# Designing a minibinder against a GmrSD domain protein

Our target was a GmrSD restriction endonucleases C-terminal domain-containing protein from Nocardiaceae.

Target sequence: MFDSAPALAKLATLAVKGRAPKTGYTEQFGPSGSDDNGVEGGHNGCDPRNDILRRDLVDLTYKSSTRDCVVATGTLDDTYTGTTIAFVRGQDTSTAVQIDHVFALSDAWQKGAQQPSPEQRRDLANDPRNLQAVDGPTNSKKSDSDAASWLPPNKSYRWTYVSRQIDVKALYRLWVTQAEKDAMSQVPHSC

Starting binder: SLDFTDDSPEGRKEKLDKLIDLAFNGKAKEFIKIYRRLNKKDKKYAKKEGKNIVNIPDLIEDAEQ

Folding the sequences together gives this model.
Amino acid sequence: MFDSAPALAKLATLAVKGRAPKTGYTEQFGPSGSDDNGVEGGHNGCDPRNDILRRDLVDLTYKSSTRDCVVATGTLDDTYTGTTIAFVRGQDTSTAVQIDHVFALSDAWQKGAQQPSPEQRRDLANDPRNLQAVDGPTNSKKSDSDAASWLPPNKSYRWTYVSRQIDVKALYRLWVTQAEKDAMSQVPHSC
Amino acid sequence: SLDFTDDSPEGRKEKLDKLIDLAFNGKAKEFIKIYRRLNKKDKKYAKKEGKNIVNIPDLIEDAEQ
């Protein structure tokens, strides 16, 4: 059982506001600006998708000649559905597992992410605390929903999911809507 | 309502912006469908501009296999 008191206390510190306009958001989170793979000789050198696949999957194999950066296969114990999903890189198979922004970027844009610098927005888009490997079809249904509109079907994960959103909001000084706050506050009572 | 024949800088950017939105919202099938309709210049632009965006390189690879 999770102790819900610390995250609820953090939720209480967040500003409560309505949504800002959504227009223009894709330009503001696009390029990370950092070298995320080893081709350019940067530190670590692996891209964020494969970093998260390596973190979240078990029983991994890698594409040859990629210095173990590019995951070829693995197994995901998917937190959103509670089911086990095979990942196999390839045409029509790679999309079974997607990397989700737990706090969706178009939602974050509407809830305070217009104020930070471009560098801080790139940090939000690439922050492993806001990234997770998940079931692709479920991620597509989540889309850019907030907690008032969508929660993981796996009820045992819901408080962790909400707590991650609260943590990211606090770190980047992002707000909640009243409906979102109410939904987040209710999750400990329904689990 | 994308114009796949629009080779202007603005048209090329509009197609990229659509792909980025789809990638951020987990719409992998729609991403692949649109990407496959792009001309060569649009694909080159998407590869260049999307190389550091978390899902886009893998979505492009899936679309080209």

Every structure and outcome you will meet here came from computational prediction, and none was confirmed by experiment.

## Round 1: Val54 to Ala

We began in a binder loop, with Val54 to Ala. In predicted binding, this variant underperformed the starting design, our first reference.

Valine had rested against the target's Ile99, and alanine still did, although with only a methyl group to offer. Next door, the binder's Asn55 lost its hydrogen bond to the target's Arg49. The smaller side chain may have supported the loop less well. We kept valine.

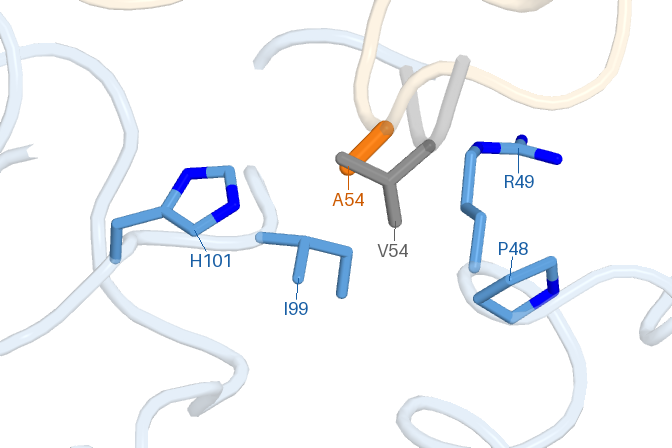
Val54 to Ala near the target's Pro48, Arg49, Ile99 and His101, with the old side chain gray, the new one orange and target residues blue. Each close-up shows one of several predicted models, with close polar atoms joined by dashes; the text goes by what most predictions agree on, which may be fewer bonds.

## Round 2: Phe24 to Tyr

Next came Phe24 to Tyr, in the binder's first helix. In the model, this substitution made the binder stickier toward the target.

The phenylalanine ring had nestled among the target's Tyr25, Phe29, His101 and Leu105, a largely aromatic and hydrophobic patch. Tyrosine preserved that packing and added a hydrogen bond to the backbone of Phe29. Gaining a polar contact while keeping the ring probably explained the improvement. This variant became the reference.

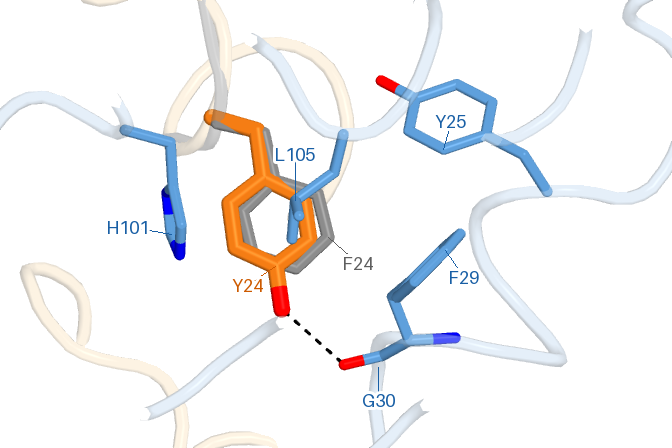
Phe24 to Tyr among the target's Tyr25, Phe29, His101 and Leu105.

## Round 3: Gly26 to Gln

Just beyond that helix, the substitution was Gly26 to Gln. Predicted binding worsened sharply.

This loop glycine had only grazed the target's Gln98, Asn139 and Ser140. The variant could not be placed reliably, so we had no new contacts to read. Glycine fits tight spaces and allows unusual backbone angles, and either property may have mattered here. It stayed.

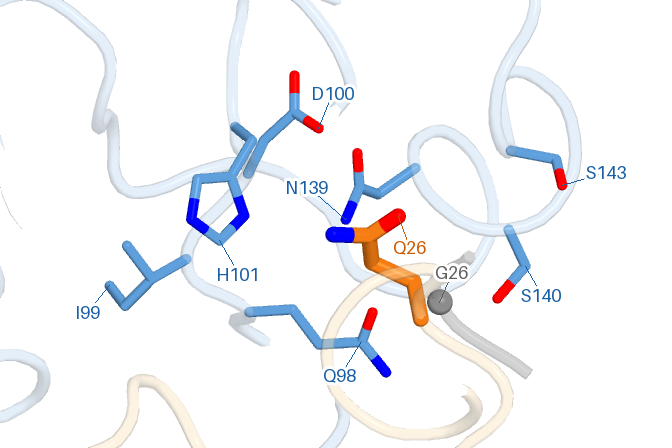
Gly26 to Gln with the target's Gln98, Asn139, Ser140 and their neighbors.

## Round 4: Asn52 to Tyr and Gln65 to Arg

Here two loop substitutions arrived together, Asn52 to Tyr and Gln65 to Arg. Computationally, the binder carrying them bound comparably to the reference.

Asn52 had brushed the target's Asp35, Glu40 and Asn126, whereas the larger tyrosine lay against its Pro31, Gly33 and Ser34. At the binder's tail, arginine leaned on the target's Gln91 as glutamine had. The added packing brought no evident net benefit, and neither substitution was kept.

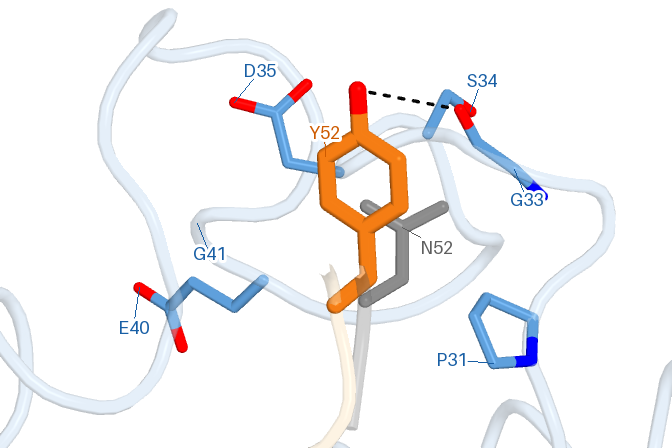
Asn52 to Tyr beside the target's Pro31, Gly33 and Ser34.

## Round 5: Tyr24 to Phe, Glu49 to Met and Val54 to Pro

This round combined Tyr24 to Phe, Glu49 to Met and Val54 to Pro. The variant's affinity was estimated to be higher than that of the reference.

Phenylalanine gave up tyrosine's hydrogen bond but stayed in the same patch, also touching the target's Gly30. In the binder's third helix, methionine settled against the target's Pro31, a nonpolar ring that glutamate had scarcely reached. Proline kept valine's contact with the target's Ile99, and the binder's Asn55 gained packing against the target's Gln98.

A better hydrophobic match or a stiffer loop could have helped, but we could not credit any one substitution. All three entered the new reference.

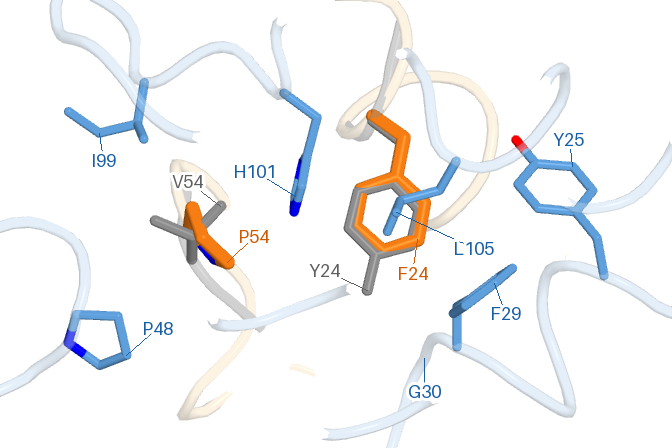
Tyr24 to Phe and Val54 to Pro with the target's Tyr25, Phe29, Ile99 and His101.

## Round 6: Asp7 to Lys and Gln65 to Arg

Then came Asp7 to Lys with Gln65 to Arg. In predicted binding, this variant outperformed the reference.

Binder position 7, in a loop, had no lasting target contact before or after. Arginine traded glutamine's contact with the target's Gln91 for packing against Gly90 and a hydrogen bond to its backbone. In the binder's fourth helix, Leu59 now met the target's Ser94, and Asp62 hydrogen-bonded to that serine's backbone.

This end of the binder seemed better seated. Remember, though, that the same arginine had appeared in round 4 without a gain, so the credit belonged to the pair. Both were carried forward.

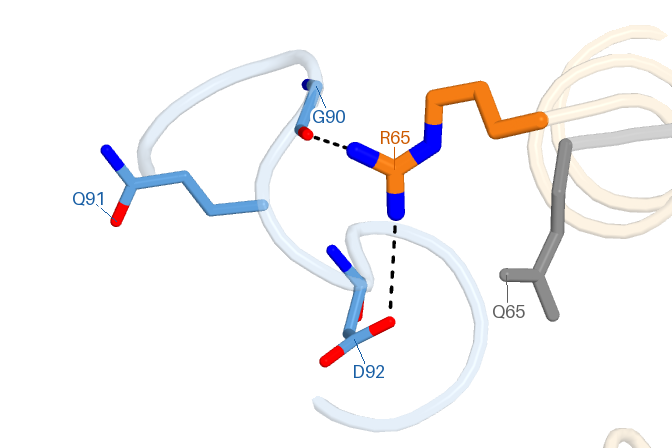
Gln65 to Arg beside the target's Gly90, Gln91 and Asp92.

## Round 7: Asp21 to Ser, Lys29 to Arg and Asp62 to Leu

Three helices changed at once, through Asp21 to Ser, Lys29 to Arg and Asp62 to Leu. These left the modelled binder far less sticky toward the target.

The binder's Asp21 had hydrogen-bonded to the target's Tyr25, and Asp62 to the target's Thr93 and Ser94, while Lys29 had only skimmed the target's Thr95. No trustworthy arrangement emerged for the variant. Leucine's side chain cannot form hydrogen bonds and serine has less reach than aspartate, so lost polar contacts were a plausible cause. The reference stood.

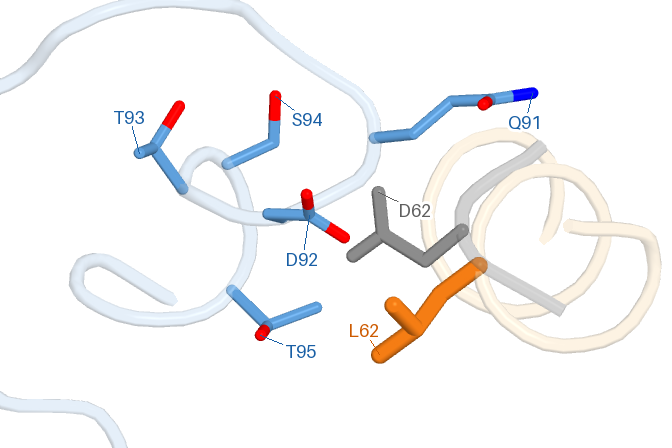
Asp62 to Leu near the target's Asp92, Thr93 and Ser94.

## Round 8: Asn55 to Trp

In the loop before the fourth helix, we had Asn55 to Trp. Predicted binding worsened greatly.

Asparagine had hydrogen-bonded to the target's Arg49 and Ile99 backbone. Tryptophan kept the backbone bond and reached the target's His101 and Leu131, but lost the bond to Arg49. The binder also shifted: its Phe24, Pro54 and Leu59 left the target's His101, Ile99 and Ser94, respectively.

The bulky ring apparently displaced the interface, and even a new salt bridge from the binder's Glu61 to the target's Lys63 did not compensate. We kept asparagine.

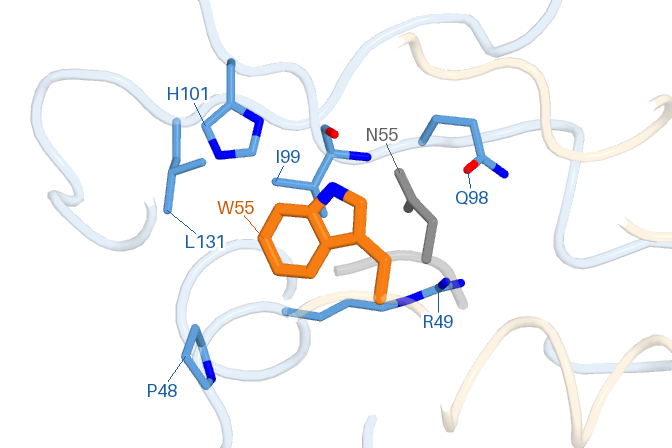
Asn55 to Trp among the target's Arg49, Ile99, His101 and Leu131.

## Round 9: Arg65 to Gly

Back at the tail, the substitution was Arg65 to Gly. Computationally, this binder bound much less favorably than the reference.

Arginine's contacts with the target's Gly90 vanished, leaving glycine in faint touch with Gln91. The binder's Leu59 and Asp62 lost the Ser94 contacts gained in round 6, and its Gly26 lost a backbone hydrogen bond to the target's Gln98. Although some new packing appeared, the result suggested that arginine had steadied more than its own corner. It stayed.

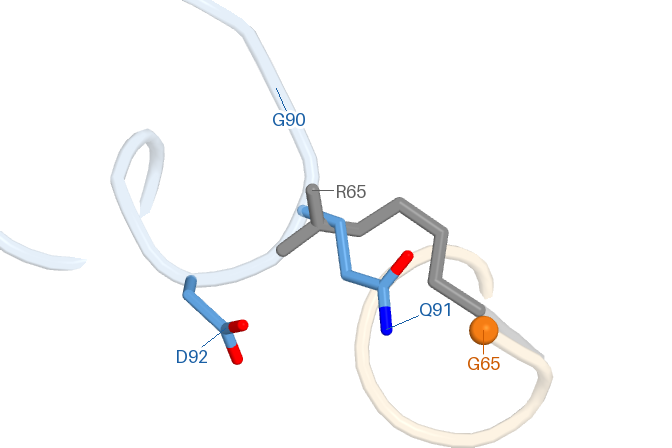
Arg65 to Gly beside the target's Gly90, Gln91 and Asp92.

## Round 10: Asn55 to Asp

Now consider Asn55 to Asp, which added a negative charge with little change in shape. The variant's affinity was estimated to be lower than that of the reference.

Aspartate formed a salt bridge with the target's Arg49 and kept the contacts with its Gln98 and Ile99. Locally, that looked attractive. But the binder's Leu59 and Asp62 lost contacts with the target's Ser94, and Arg65 lost its hydrogen bond to the target's Gly90. Those losses may have outweighed the charge pairing. Asparagine remained.

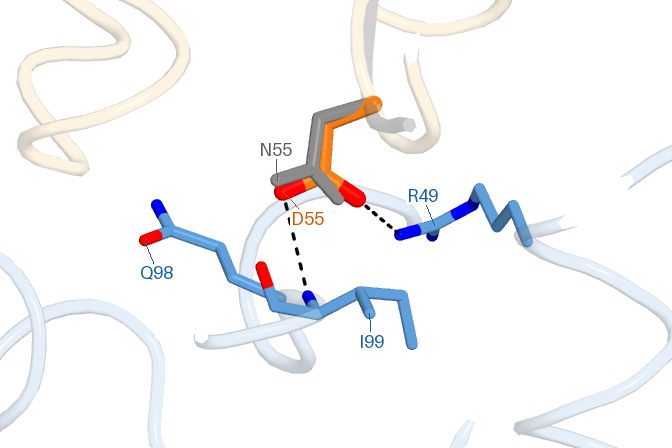
Asn55 to Asp with the target's Arg49, Gln98 and Ile99.

## Round 11: Lys7 to Asp, Met49 to Glu and Asn52 to Gly

This round joined two reversions, Lys7 to Asp and Met49 to Glu, with Asn52 to Gly. The variant's predicted binding fell far short of the reference.

None of the new residues held a stable target contact, so methionine's packing against the target's Pro31 was gone. The binder shifted, and its Ile53 and Leu59 left the target's Gly30 and Ser94. Lost hydrophobic contact and a floppier loop were both possible causes, which this round could not separate. Nothing was kept.

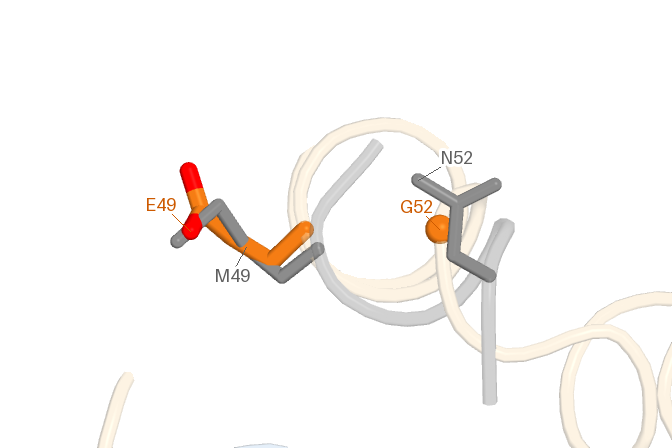
Asn52 to Gly and Met49 to Glu, with the old binder overlaid on the new pose and no target residue near enough to draw.

## Round 12: Lys13 to Tyr, Ile20 to Met and Lys27 to Gln

Along the first helix and the following loop came Lys13 to Tyr, Ile20 to Met and Lys27 to Gln. Together they were predicted to make the binder much less sticky.

The binder's Lys13 had formed a salt bridge with the target's Glu27, Ile20 had lain against the target's Thr26 and Gly30, and Lys27 had hydrogen-bonded to the target's Ser140 backbone. The variant's placement was too uncertain to interpret. Tyrosine could not replace the salt bridge, though any of the three might have done the damage. We retained the reference.

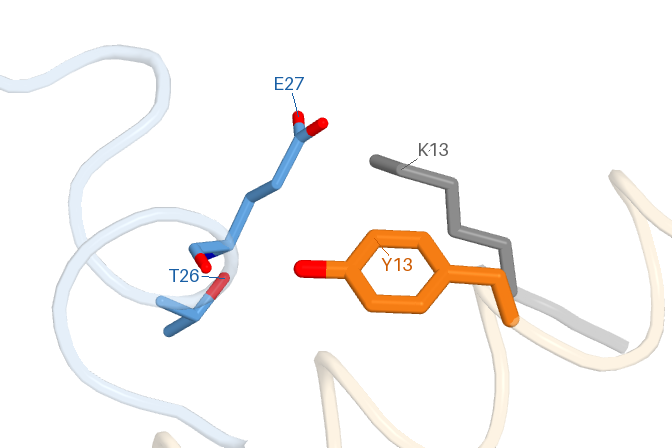
Lys13 to Tyr near the target's Thr26 and Glu27, with the variant overlaid on the earlier design's pose.

## Round 13: Asn55 to Ile

The next substitution was Asn55 to Ile. Modelled binding deteriorated severely.

The binder took up a different pose, with isoleucine against the target's Asp47 and Val70 instead of Arg49, Gln98 and Ile99. A branched, nonpolar side chain could not reproduce asparagine's hydrogen bonding, which probably helped set the original orientation. The variant was dropped.

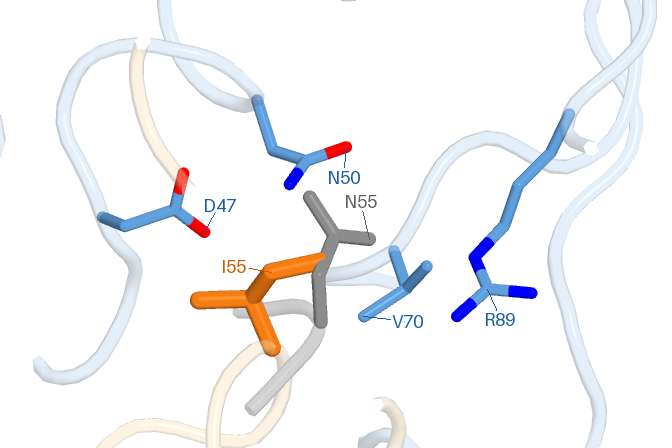
Asn55 to Ile near the target's Asp47 and Val70, with the old binder overlaid on the new pose.

## Round 14: Asp21 to Glu and Asn55 to Asp

Here Asp21 to Glu accompanied Asn55 to Asp. Computationally, this binder compared very unfavorably with the reference.

Glutamate kept the charge of Asp21 but lost its hydrogen bond and packing with the target's Tyr25. In a shifted pose, Asp55 paired with the target's Arg49 but no longer held Gln98 or Ile99. The setback exceeded that of Asp55 alone, suggesting that side-chain length mattered at binder position 21. Neither substitution survived.

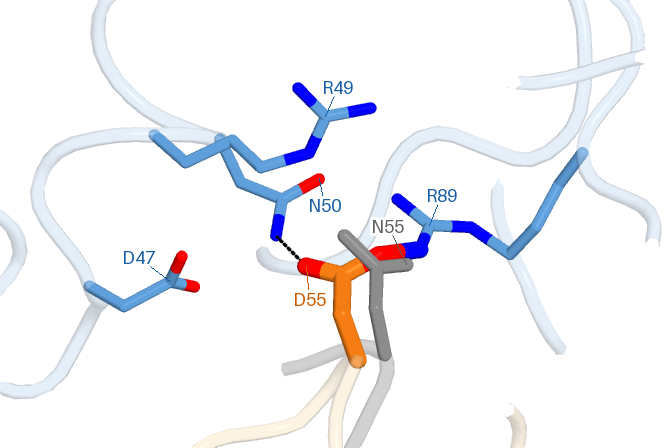
Asn55 to Asp near the target's Asp47, Arg49 and Arg89, with the old binder overlaid on the new pose.

## Round 15: Asn55 to Glu, Leu59 to Arg and Asp62 to Glu

In and near the fourth helix, we had Asn55 to Glu, Leu59 to Arg and Asp62 to Glu. Affinity was estimated to be far below that of the reference.

The binder's Asn55 had linked the target's Arg49 and Ile99, while Leu59 and Asp62 had both engaged the target's Ser94. The model found no convincing placement for the variant. Longer, charged side chains may have overshot these close contacts, but we could not assign individual blame. The reference was unchanged.

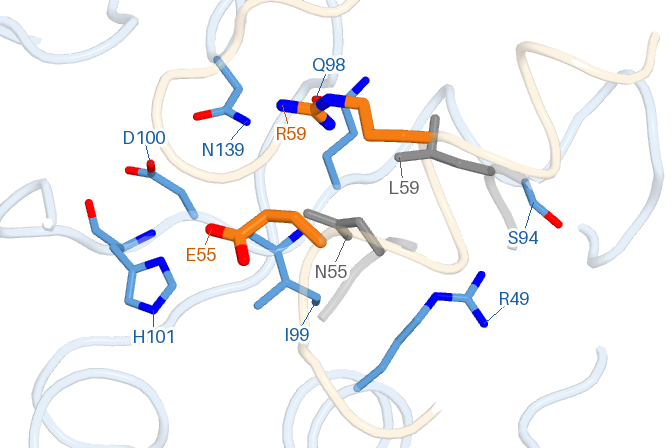
Asn55 to Glu and Leu59 to Arg with the target's Arg49, Ser94, Gln98 and Ile99.

## Round 16: Ser1 to Gln, Lys7 to Asp and Pro54 to Met

This round brought Ser1 to Gln, Lys7 to Asp and Pro54 to Met, all in loops. The variant underperformed the reference in predicted binding.

Binder positions 1 and 7 had no persistent target contact either way. Methionine extended beyond proline's partner, the target's Ile99, to its Pro48, Arg49, His101 and Leu131, while the binder's Asn55 lost its packing against the target's Gln98. Loop shape perhaps counted for more than extra contact, although the other substitutions could have contributed. We kept none.

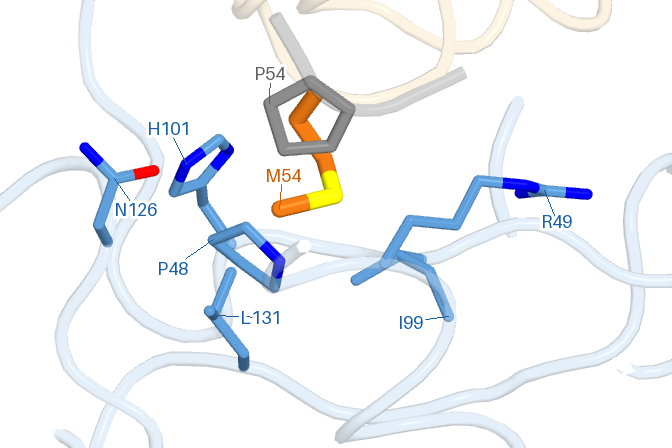
Pro54 to Met among the target's Pro48, Arg49, Ile99, His101 and Leu131.

## Round 17: Asp17 to Ser

In the first helix, the substitution was Asp17 to Ser. It left the modelled binder about as sticky as before.

Aspartate had both touched and hydrogen-bonded to the target's Thr26. Serine kept the hydrogen bond, suggesting that a small polar group sufficed without the charge. With no clear gain, the reference stayed.

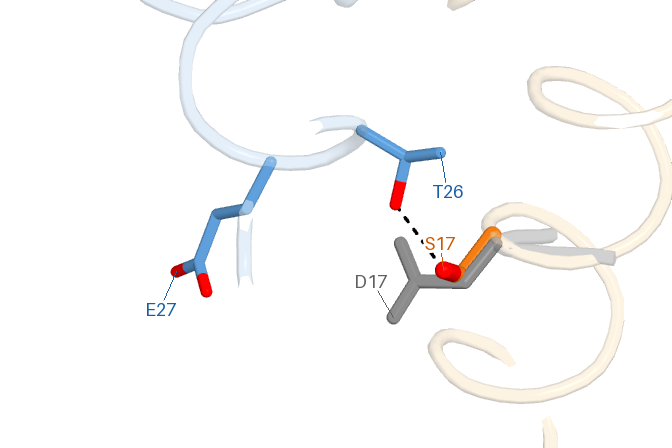
Asp17 to Ser beside the target's Thr26 and Glu27.

## What the predictions favored

The best design was the one from round 6, with a confidently modelled interface and predicted binding far better than at the start. It carried Asp7 to Lys, Glu49 to Met, Val54 to Pro and Gln65 to Arg.

Final binder: SLDFTDKSPEGRKEKLDKLIDLAFNGKAKEFIKIYRRLNKKDKKYAKKMGKNIPNIPDLIEDAER

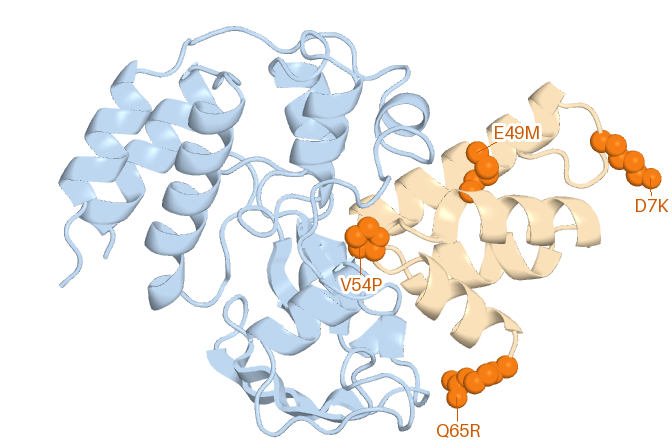
The whole final complex, with the target pale blue, the binder pale orange and side chains that differ from the start as orange spheres.

So what did this target want? Around the binder's first helix, the predictions favored an aromatic ring at position 24, facing the target's Tyr25, Phe29, His101 and Leu105. Tyrosine won the only direct comparison, although the best design carried phenylalanine. They also favored glycine at 26 and probably a short aspartate at 21, while 17 accepted aspartate or serine.

Farther along, they favored asparagine at binder position 55, hydrogen-bonded to the target's Arg49 and Ile99, and arginine at 65, against the target's Gly90. Between these, the binder's Asp58, never varied, paired with the target's Arg49 and Arg89. Support for the binder's positive Lys13, nonpolar Met49 and Leu59, rigid Pro54 and hydrogen-bonding Asp62 came only from combined substitutions.

The things to avoid, by these predictions, were bulky, nonpolar or acidic replacements at 55, glutamine at 26, alanine at 54 and glycine at 65. New packing or a new salt bridge did not pay when the binder lost its hold elsewhere, particularly around the target's Ser94.